# Reshaping a nanobody's interface with a DUF2835 protein

The target is a DUF2835 family protein from Pokkaliibacter.

Target sequence: MFRDGQYGLTTFSIAGEDAVNVVEYRFSLNIPQDELMRMYRGQARFLRVRTDSGIVLQLGVDKLRPLVGHSGIQGRFVLRTDMNNGFISLLRE

Starting nanobody sequence: QVQLQESGGGLVQAGGSLRLSCAASGRTSGIVAIGWFRQAPGKEREFVAAISWIAGGTKYVDSVKGRFTISRDNSKNTVYLEMNSLKPEDTAVYYCGAAVVLNNDYWKPEHMDYWGQGTQVTVSS

A model of the two together, with the target as the first chain:
């Protein structure tokens, strides 16, 4: 499940509010449907992912549920966190 | 492998100040967080302060907020803990820990992959 690559740091302002720093981590996933089902049946709580920059992150499996497709989970994704690693979003790139 | 070396501990009067240093060496490029923890005799190791290596965010246990400051010197791979207004209850062995897997609870001791040997801080009344 690990892939080489890079990560990016992004800062943006929320309109009409104080500036919020957002850290972005980019990576690929290729989790076939049967492997994904085994993860849920085995009650796995976390998945380790290697980002494009080589950083290893531990991602809650619950964060993957909205991304499940017909054939499992495949593609490029961006994890966005706050400055203390608090989850903001995990979206397809 | 990552090696961590604490320094800056010692004996100080209540109300005094100390600056602890945690120097990281070895394969430091994988470090994603460094934290300070302390252990008093007969007690469990407790979180004091931590810094997220990538984003620069900081965390503190409530009892040290406003008195302790964690900071980072990227050029030396060194993290500091400035301790002001020290109290006898701050007496402990202070350890630095480093994490190489990014977690949302990066300040928890179970997420630290490497530990230093510790430095004694003693605050007399």
């Amino acid at each position: 499940m690990f892939r080489d690559g890079q990560y990016g740091l992004t800062t943006f302002s929320i309109a009409g509010e104080d500036a919020v720093n957002v850290v972005e981590y980019r990576f690929s996933l290729n989790i076939p449907q049967d492997e994904l089902m085994r993860m849920y049946r085995g009650q796995a709580r976390f998945l380790r992912v290697r980002t494009d920059s080589g950083i290893v992150l531990q991602l809650g499996v619950d964060k993957l549920r909205p991304l499940v497709g017909h054939s499992g989970i495949q593609g490029r994704f961006v994890l966005r966190t706050d400055m203390n690693n608090g989850f903001i979003s995990l979206l397809r790139e | 492998q990552v090696q961590l070396q604490e320094s800056g501990g010692g004996l100080v009067q209540a109300g005094g100040s100390l600056r602890l240093s945690c120097a990281a060496s070895g394969r430091t490029s994988g470090i994603v967080a460094i934290g300070w923890f302390r252990q008093a005799p007969g007690k469990e190791r407790e979180f004091v302060a931590a810094i997220s290596w990538i984003a620069g965010g900081t965390k503190y246990v409530d009892s040290v907020k406003g008195r302790f400051t964690i900071s980072r010197d990227n050029s030396k791979n060194t993290v500091y803990l400035e301790m002001n207004s020290l109290k006898p209850e701050d007496t402990a062995v202070y350890y630095c820990g480093a994490a190489v897997v990014l977690n949302n609870d990066y300040w928890k001791p179970e997420h630290m992959d490497y530990w230093g040997q510790g430095t004694q801080v003693t605050v007399s009344s």

Every structure and outcome here comes from computation, and none has been measured in an experiment.

## CDR2 and CDR3 against the target's strands

The first design changes binder Ile54 to Leu, Gly56 to Pro and Thr58 to Asn, all in CDR2 (numbered sequentially along the chain). Ile54 rests against target Tyr7, Tyr25 and Ile55, Gly56 grazes target Met83, and Thr58 makes a backbone hydrogen bond to target Asn84. Carrying these mutations, the binder is predicted to bind far more weakly than the starting design, which remains the running best. No reliable pose emerges. Proline may forbid a turn that glycine allows.

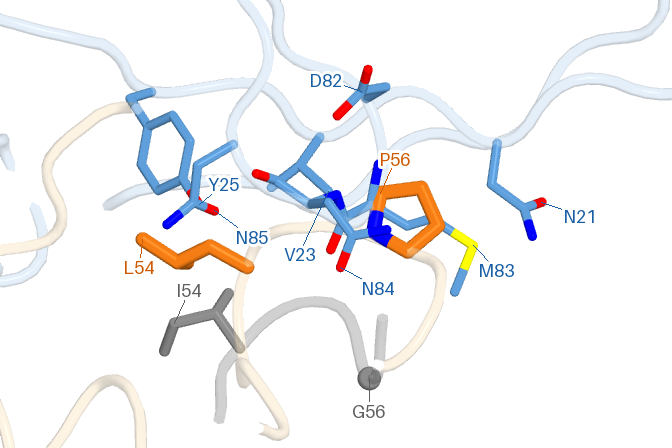
Ile54 to Leu and Gly56 to Pro, overlaid on the earlier pose, with old side chains gray, new ones orange and target residues, including Tyr25 and Met83, blue. Dashes in these pictures mark polar contacts in a single prediction; the text counts only contacts that most of the models share.

In CDR3, the next design makes Leu102 to Thr, Asn103 to Phe and Tyr106 to Lys. Leu102 contacts target Tyr25, Ile55, Leu57 and Asn85, and pairs its backbone with target Val56 and Gln58. Asn103 hydrogen-bonds to target Gln58 and Asn85, and Tyr106 to target Asn84. The predicted hold is far looser. The binder cannot be placed with confidence, perhaps because packing and polar contacts are disturbed together.

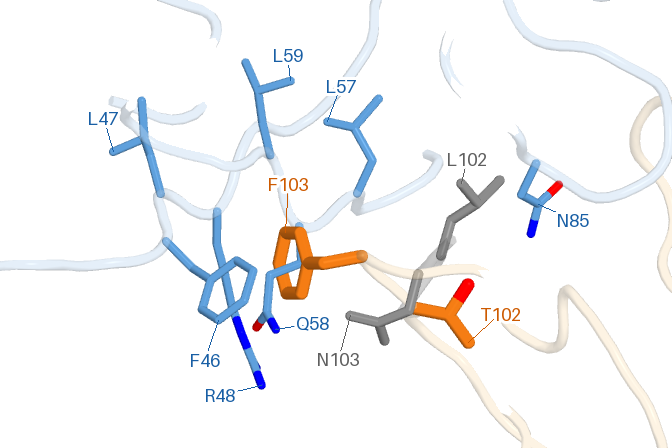
Leu102 to Thr and Asn103 to Phe, overlaid on the earlier pose near target Leu57, Gln58 and Asn85.

Next come Ile34 to Met, Ile54 to Val and Asn104 to Ile. Ile34 has no lasting contact, Ile54 lies against the two target tyrosines and Ile55, and Asn104 only brushes target Asn84 and Asn85. With these mutations, binding is expected to improve, and the design becomes the running best.

Val54 keeps the same partners, and Met34 makes no steady contact. Ile104 pairs its backbone with target Gln58 and nestles against target Leu59, Leu79 and Phe87. Binder Asp105 gains bonds too, including a salt bridge to target Lys63, while a few contacts elsewhere lapse. Covering that hydrophobic patch is a plausible source of the gain, though no design isolates it.

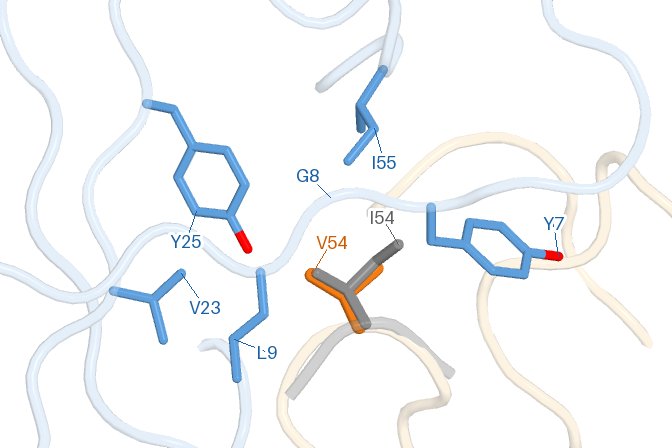
Ile54 to Val beside target Tyr7, Tyr25 and Ile55.

On this background, a design combines Gly30 to Trp, Val101 to Thr and Leu102 to Ile. Gly30 has no steady partner, while Val101 and Leu102 run along the target strand from Val56 to Gln58. For this variant, modelled binding is about the same, and the running best stays. Trp30 makes a backbone hydrogen bond to target Arg3, and Thr101 bonds to target Arg48. Ile102 keeps the backbone pairing but loses target Tyr25 and Ile55, so gains and losses may cancel.

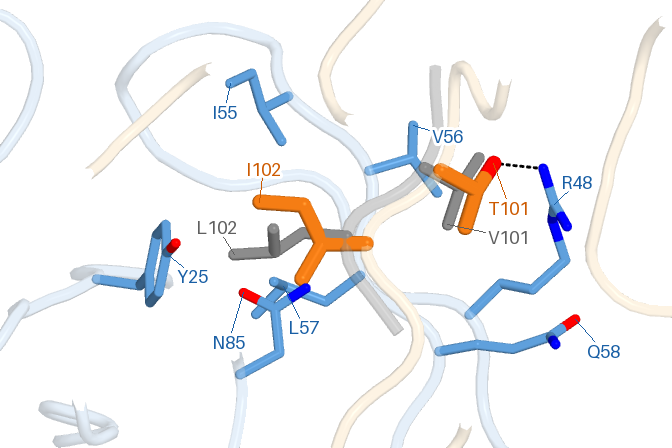
Leu102 to Ile and Val101 to Thr near target Arg48, Val56, Leu57 and Gln58.

## The target's N-terminus and Met83 loop

The following design makes Ile31 to Thr, Trp53 to Leu and Asp105 to Gly. Ile31 and Trp53 skim target Tyr7. Asp105 has its salt bridge and bonds to the backbones of target Asn85 and Phe87. Carrying these mutations, the binder forms a stronger predicted interaction and takes over as the running best.

Thr31 has no steady contact, and Gly105 keeps only the backbone bond to target Asn85. Binder Leu53, Ala24 and Met34 now gather around target Phe2, and binder Asn77 bonds to the backbone of target Met1. The smaller residue at 53 may make room for the target's N-terminus, and the salt bridge appears dispensable.

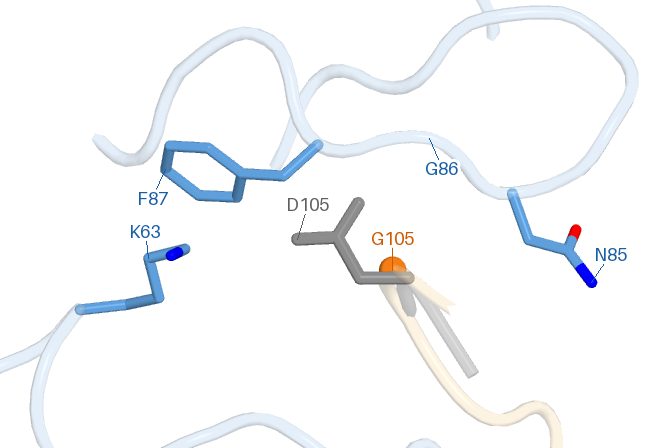
Asp105 to Gly beside target Lys63, Asn85 and Phe87.

Now take Ala55 to Pro, Gly57 to Phe and Leu102 to Met. Ala55 leans on target Met83, Gly57 bonds to that residue's backbone, and Leu102 reaches from the paired strand to target Tyr25, Ile55 and Asn85. The computed hold is far looser. Pro55 shifts to target Tyr7, and Phe57 lies across target Asp82 to Asn85 without the backbone bond. Met102 stays paired but packs only against target Leu57. New side-chain contact seems a poor substitute for the original backbone fit.

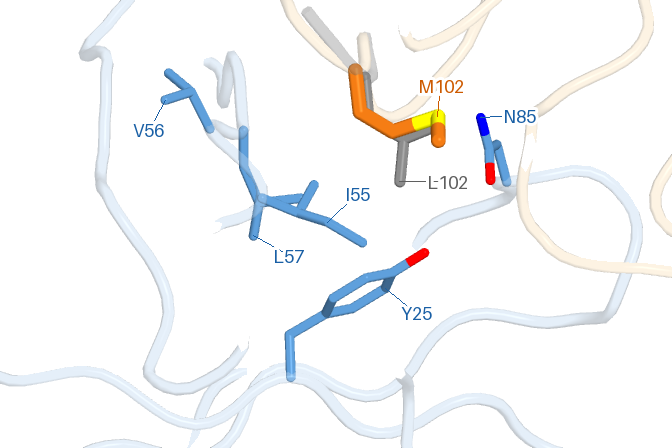
Leu102 to Met among target Tyr25, Ile55, Leu57 and Asn85.

Another design has Leu53 to Thr, Val54 to Ile and Met112 to Phe. Leu53 touches target Phe2, Val54 touches target Tyr7, Tyr25 and Ile55, and Met112 has no steady partner. If these mutations were made, binding would be expected to suffer. Thr53 and Phe112 make no lasting contact, Ile54 misses target Tyr25, and the contacts gained with target Met1 and Phe2 vanish. Threonine may be too short and polar to hold the phenyl ring.

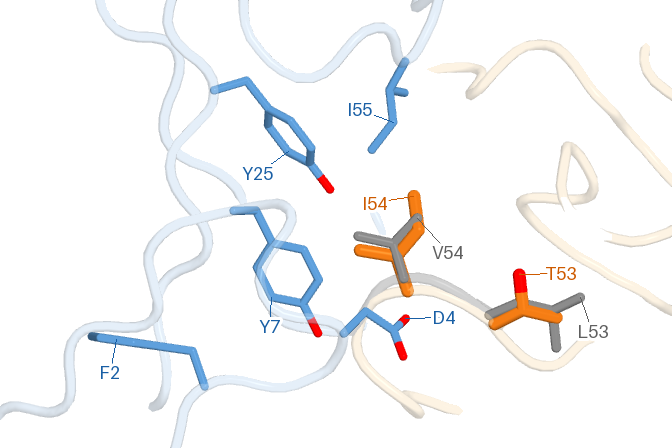
Val54 to Ile and Leu53 to Thr near target Phe2, Tyr7, Tyr25 and Ile55.

The same two CDR2 contacts are altered by Leu53 to Ile and Val54 to Thr, joined by Asn103 to Tyr at a residue hydrogen-bonded to target Gln58. This variant is predicted to bind worse. Thr54 hydrogen-bonds to target Tyr25 but leaves Tyr7, and Tyr103 trades its bond for packing. The cluster around target Phe2 dissolves again, which suggests that leucine's shape matters at 53 as well as its hydrophobicity.

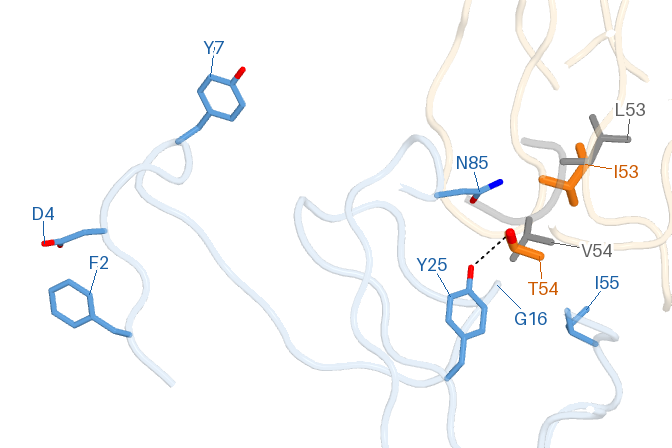
Val54 to Thr and Leu53 to Ile near target Phe2, Tyr7 and Tyr25.

## The paired strand and its hydrophobic flanks

Ala55 to Leu, Gly56 to Pro and Ile104 to Gln come next. Ala55 meets target Met83, Gly56 has no steady contact, and Ile104 sits against target Leu59, Leu79, Thr81 and Phe87. Carrying these mutations, the binder is modelled as binding far more weakly than the running best. No dependable pose results. A polar amide would suit that largely greasy patch poorly, but the CDR2 mutations could equally be responsible.

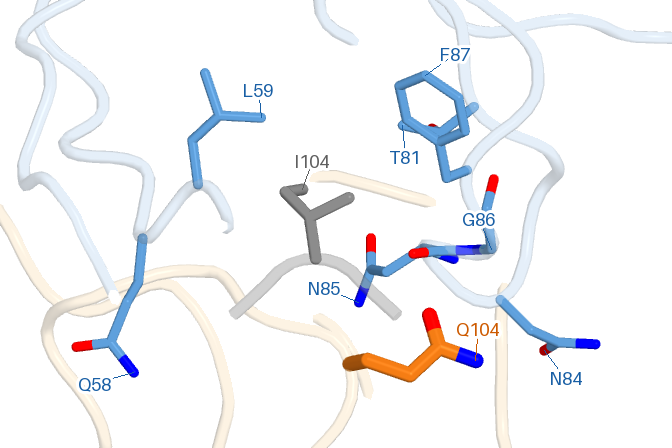
Ile104 to Gln beside target Leu59, Thr81 and Phe87.

The next set is Leu53 to Gln, Val54 to Tyr and Leu102 to Glu. Leu53 contacts target Phe2, while Val54 and Leu102 share target Tyr25 and Ile55. The predicted effect is a far looser hold. With the pose uncertain, reasons are tentative: tyrosine may crowd valine's space, and glutamate would bring a charge up to a nonpolar surface.

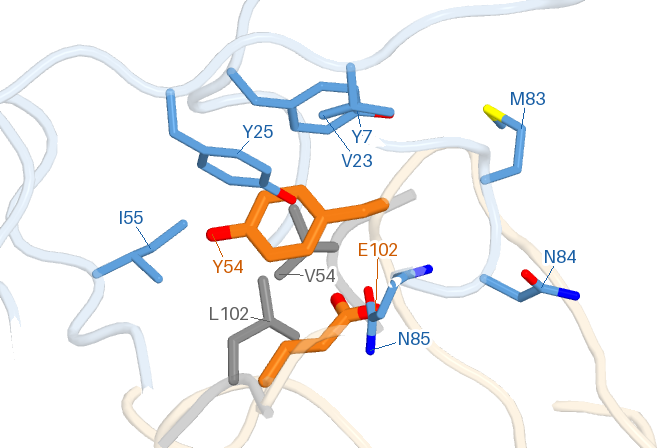
Leu102 to Glu and Val54 to Tyr, overlaid on the earlier pose near target Tyr7, Tyr25 and Ile55.

Consider Ala55 to Leu, Gly57 to Leu and Leu102 to Val. The first two replace the residues holding target Met83, and the third replaces one paired with target Val56 and Gln58. If these were made, predicted binding would be severely compromised. The binder finds no clear placement. Since the similarly branched isoleucine is tolerated at 102, added bulk in CDR2 is the likelier cause.

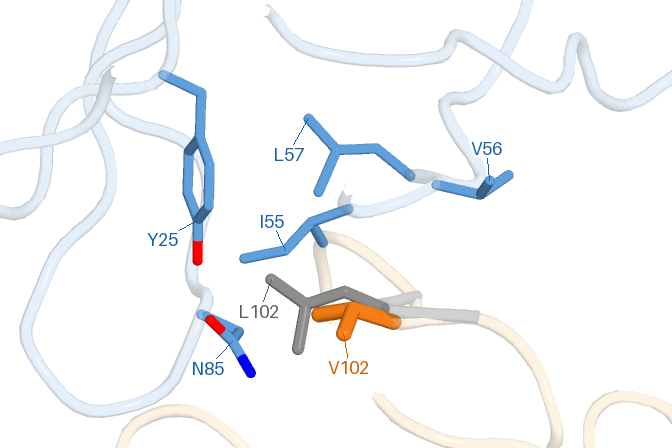
Leu102 to Val among target Tyr25, Ile55 and Leu57.

A further design carries Thr58 to Met, Val101 to Pro and Gly105 to Leu. Thr58 and Gly105 make backbone bonds to target Asn84 and Asn85 respectively, and Val101 lies along target Val56 to Gln58. For this variant, computed binding is far worse, and no trustworthy pose remains. Proline fits poorly in strands and may distort the neighbouring backbone pairing, while leucine may not fit where glycine sits.

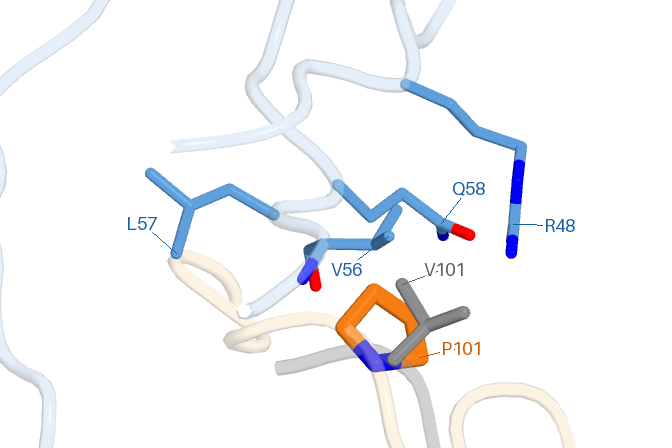
Val101 to Pro beside target Arg48, Val56, Leu57 and Gln58.

## The CDR2 turn and the surface around target Asn85

Here the mutations are Ala55 to Phe, Gly56 to Tyr and Tyr106 to Lys. In the running best, Ala55 touches target Met83, Gly56 has no steady partner, and Tyr106 rests on target Phe46. The binder carrying them forms a far weaker predicted interaction. Phe55 reaches target Val23 as well as Met83, but neither Tyr56 nor Lys106 holds a contact, and the cluster around target Phe2 is gone. Losing both target phenylalanines probably outweighs the new packing.

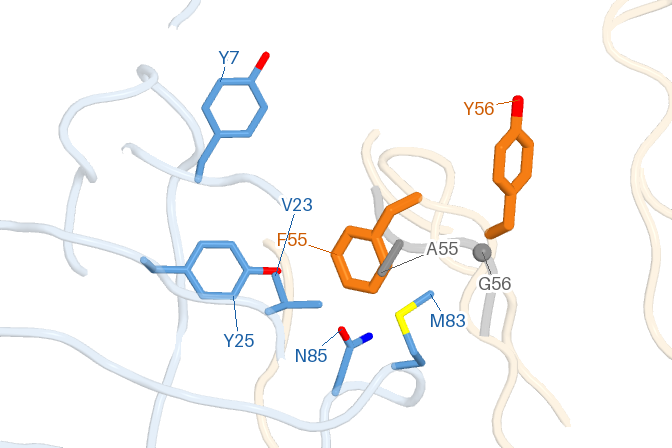
Ala55 to Phe and Gly56 to Tyr near target Val23 and Met83.

Next are Ser52 to Ile, Ala55 to Ser and Tyr106 to Met. Ser52 lightly touches target Met83 and Asn85, while Ala55 and Tyr106 contact target Met83 and Phe46 respectively. The modelled hold is looser. Ile52 meets target Asn85, and Ser55 adds a hydrogen bond to the backbone of target Met83. However, binder Gly57 loses its own bond to that residue, and Met106 does not engage target Phe46. These losses may explain the decline.

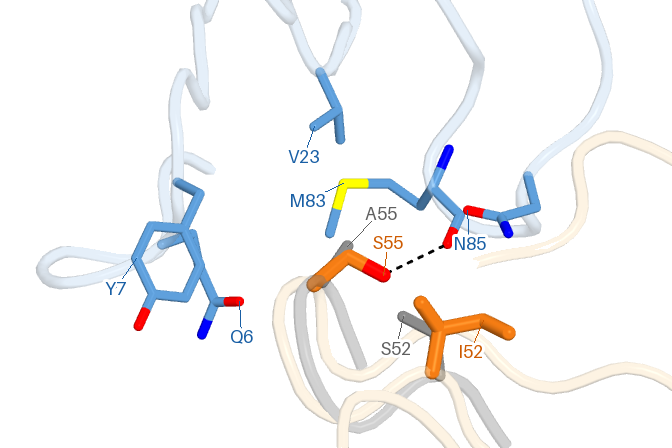
Ala55 to Ser and Ser52 to Ile beside target Met83 and Asn85.

Another design combines Ser29 to Leu, Val101 to Phe and Leu102 to Lys. Ser29 grazes target Met1 and Arg3, and the other two line the target strand from Val56 to Gln58. With these mutations, binding is expected to be badly impaired. No pose is reliable enough to show why, although a bulky ring next to a partly buried charge could disrupt the strand pairing.

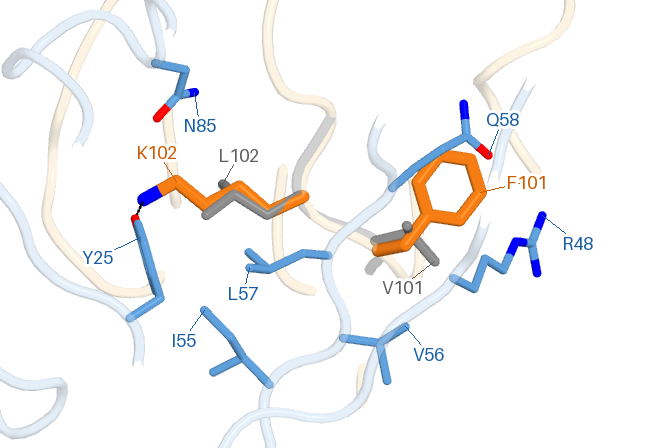
Leu102 to Lys and Val101 to Phe near target Tyr25, Arg48, Ile55 and Gln58.

Back in CDR2, a design makes Val54 to Ile, Ala55 to Leu and Gly56 to Ser. Val54 contacts target Tyr7, Tyr25 and Ile55, Ala55 contacts target Met83, and Gly56 has no lasting partner. This variant binds far worse in the prediction. Ile54 retains only target Ile55, Leu55 moves to target Tyr7 and Val23, and Ser56 adds nothing. Binder Gly57 loses its backbone bond, packing around target Phe2 thins, and binder Lys108 nears the like-charged target Arg45. A larger residue at 55 may push the turn out of position.

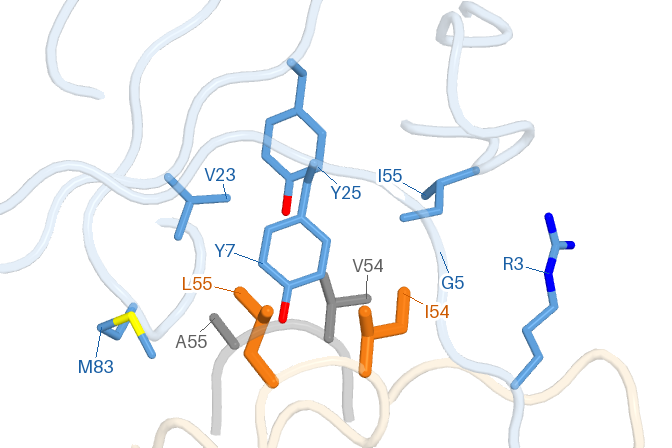
Val54 to Ile and Ala55 to Leu near target Tyr7, Val23, Ile55 and Met83.

Now consider Ser52 to Asn, Leu102 to Gln and His111 to Asp. Ser52 only skims target Met83 and Asn85, as His111 does target Phe46 and Gln58. Leu102 sits among target Tyr25, Ile55, Leu57 and Asn85. Carrying these mutations, the binder is predicted to bind more strongly, and it becomes the running best.

Asn52 rests against target Asn84 and hydrogen-bonds to target Asn85. Gln102 keeps the backbone pairing and the contact with target Ile55, and it too bonds to Asn85, as does binder Asn103. Asp111 hardly touches the target. Neutral amides can both donate and accept hydrogen bonds, so a network around target Asn85 plausibly repays the lost packing, though no single mutation can be credited.

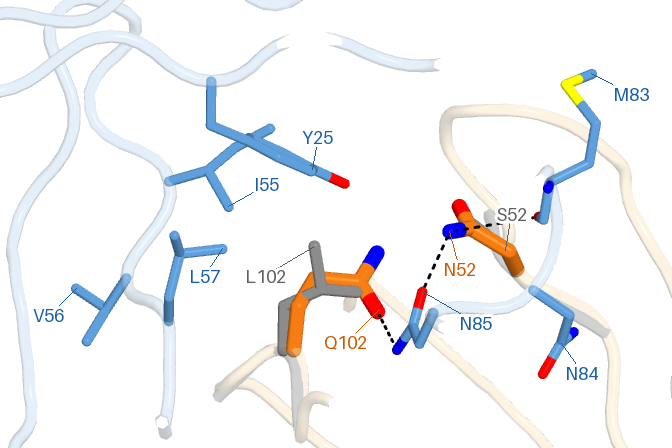
Leu102 to Gln and Ser52 to Asn near target Ile55, Asn84 and Asn85, with the old binder overlaid on the new pose.

From there, a design makes Asn52 to Ser, Gly57 to Arg and Val101 to Arg. Asn52 and Gly57 engage the target loop from Met83 to Asn85, and Val101 touches target Phe2 and Val56 to Gln58. The computed hold is far looser, with no convincing pose. Serine at 52 is compatible with earlier poses, so suspicion falls on the two long, charged arginines.

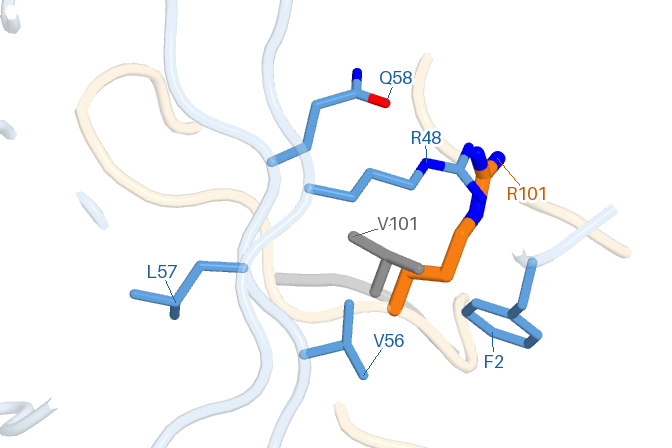
Val101 to Arg, overlaid on the earlier pose near target Phe2, Arg48 and Val56.

## The whole interface

The best design overall carries Ile31 to Thr, Ile34 to Met, Ser52 to Asn, Trp53 to Leu, Ile54 to Val, Leu102 to Gln, Asn104 to Ile, Asp105 to Gly and His111 to Asp. It is predicted to bind far better than the start, with a confidently modelled interface.

Final sequence: QVQLQESGGGLVQAGGSLRLSCAASGRTSGTVAMGWFRQAPGKEREFVAAINLVAGGTKYVDSVKGRFTISRDNSKNTVYLEMNSLKPEDTAVYYCGAAVVQNIGYWKPEDMDYWGQGTQVTVSS

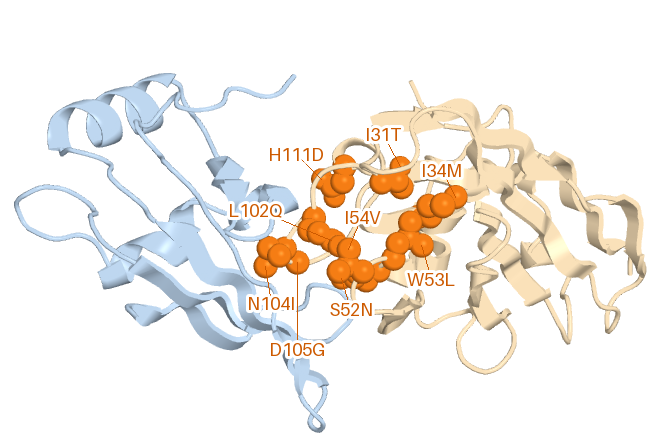
The final complex, with the target pale blue, the binder pale orange and side chains that differ from the start as orange spheres.

The predictions favor a CDR3 whose residues 102 and 104 pair their backbones with the target strand at Val56 and Gln58. Along it, they favor a compact branched residue at 101, a hydrophobic isoleucine at 104 facing target Leu59, Leu79 and Phe87, and glycine at 105. Target Asn85 appears best served by neutral hydrogen-bonding partners, binder Asn52 and Gln102, with Asn103 also bonding to target Gln58.

In CDR2, the predictions favor small residues: Val54 against target Ile55, Ala55 against target Met83, and glycines at 56 and 57, the latter bonding to the target's backbone. Leucine is favored at 53, where it arrives together with packing around target Phe2, although binder Val100 and Val101 supply that contact in the final design.

The predictions count against proline or bulk at binder positions 55 to 57, proline or large residues at 101, charge at 102, and replacing Asn103 or Tyr106. Because the mutations come in groups, each of these preferences remains an inference.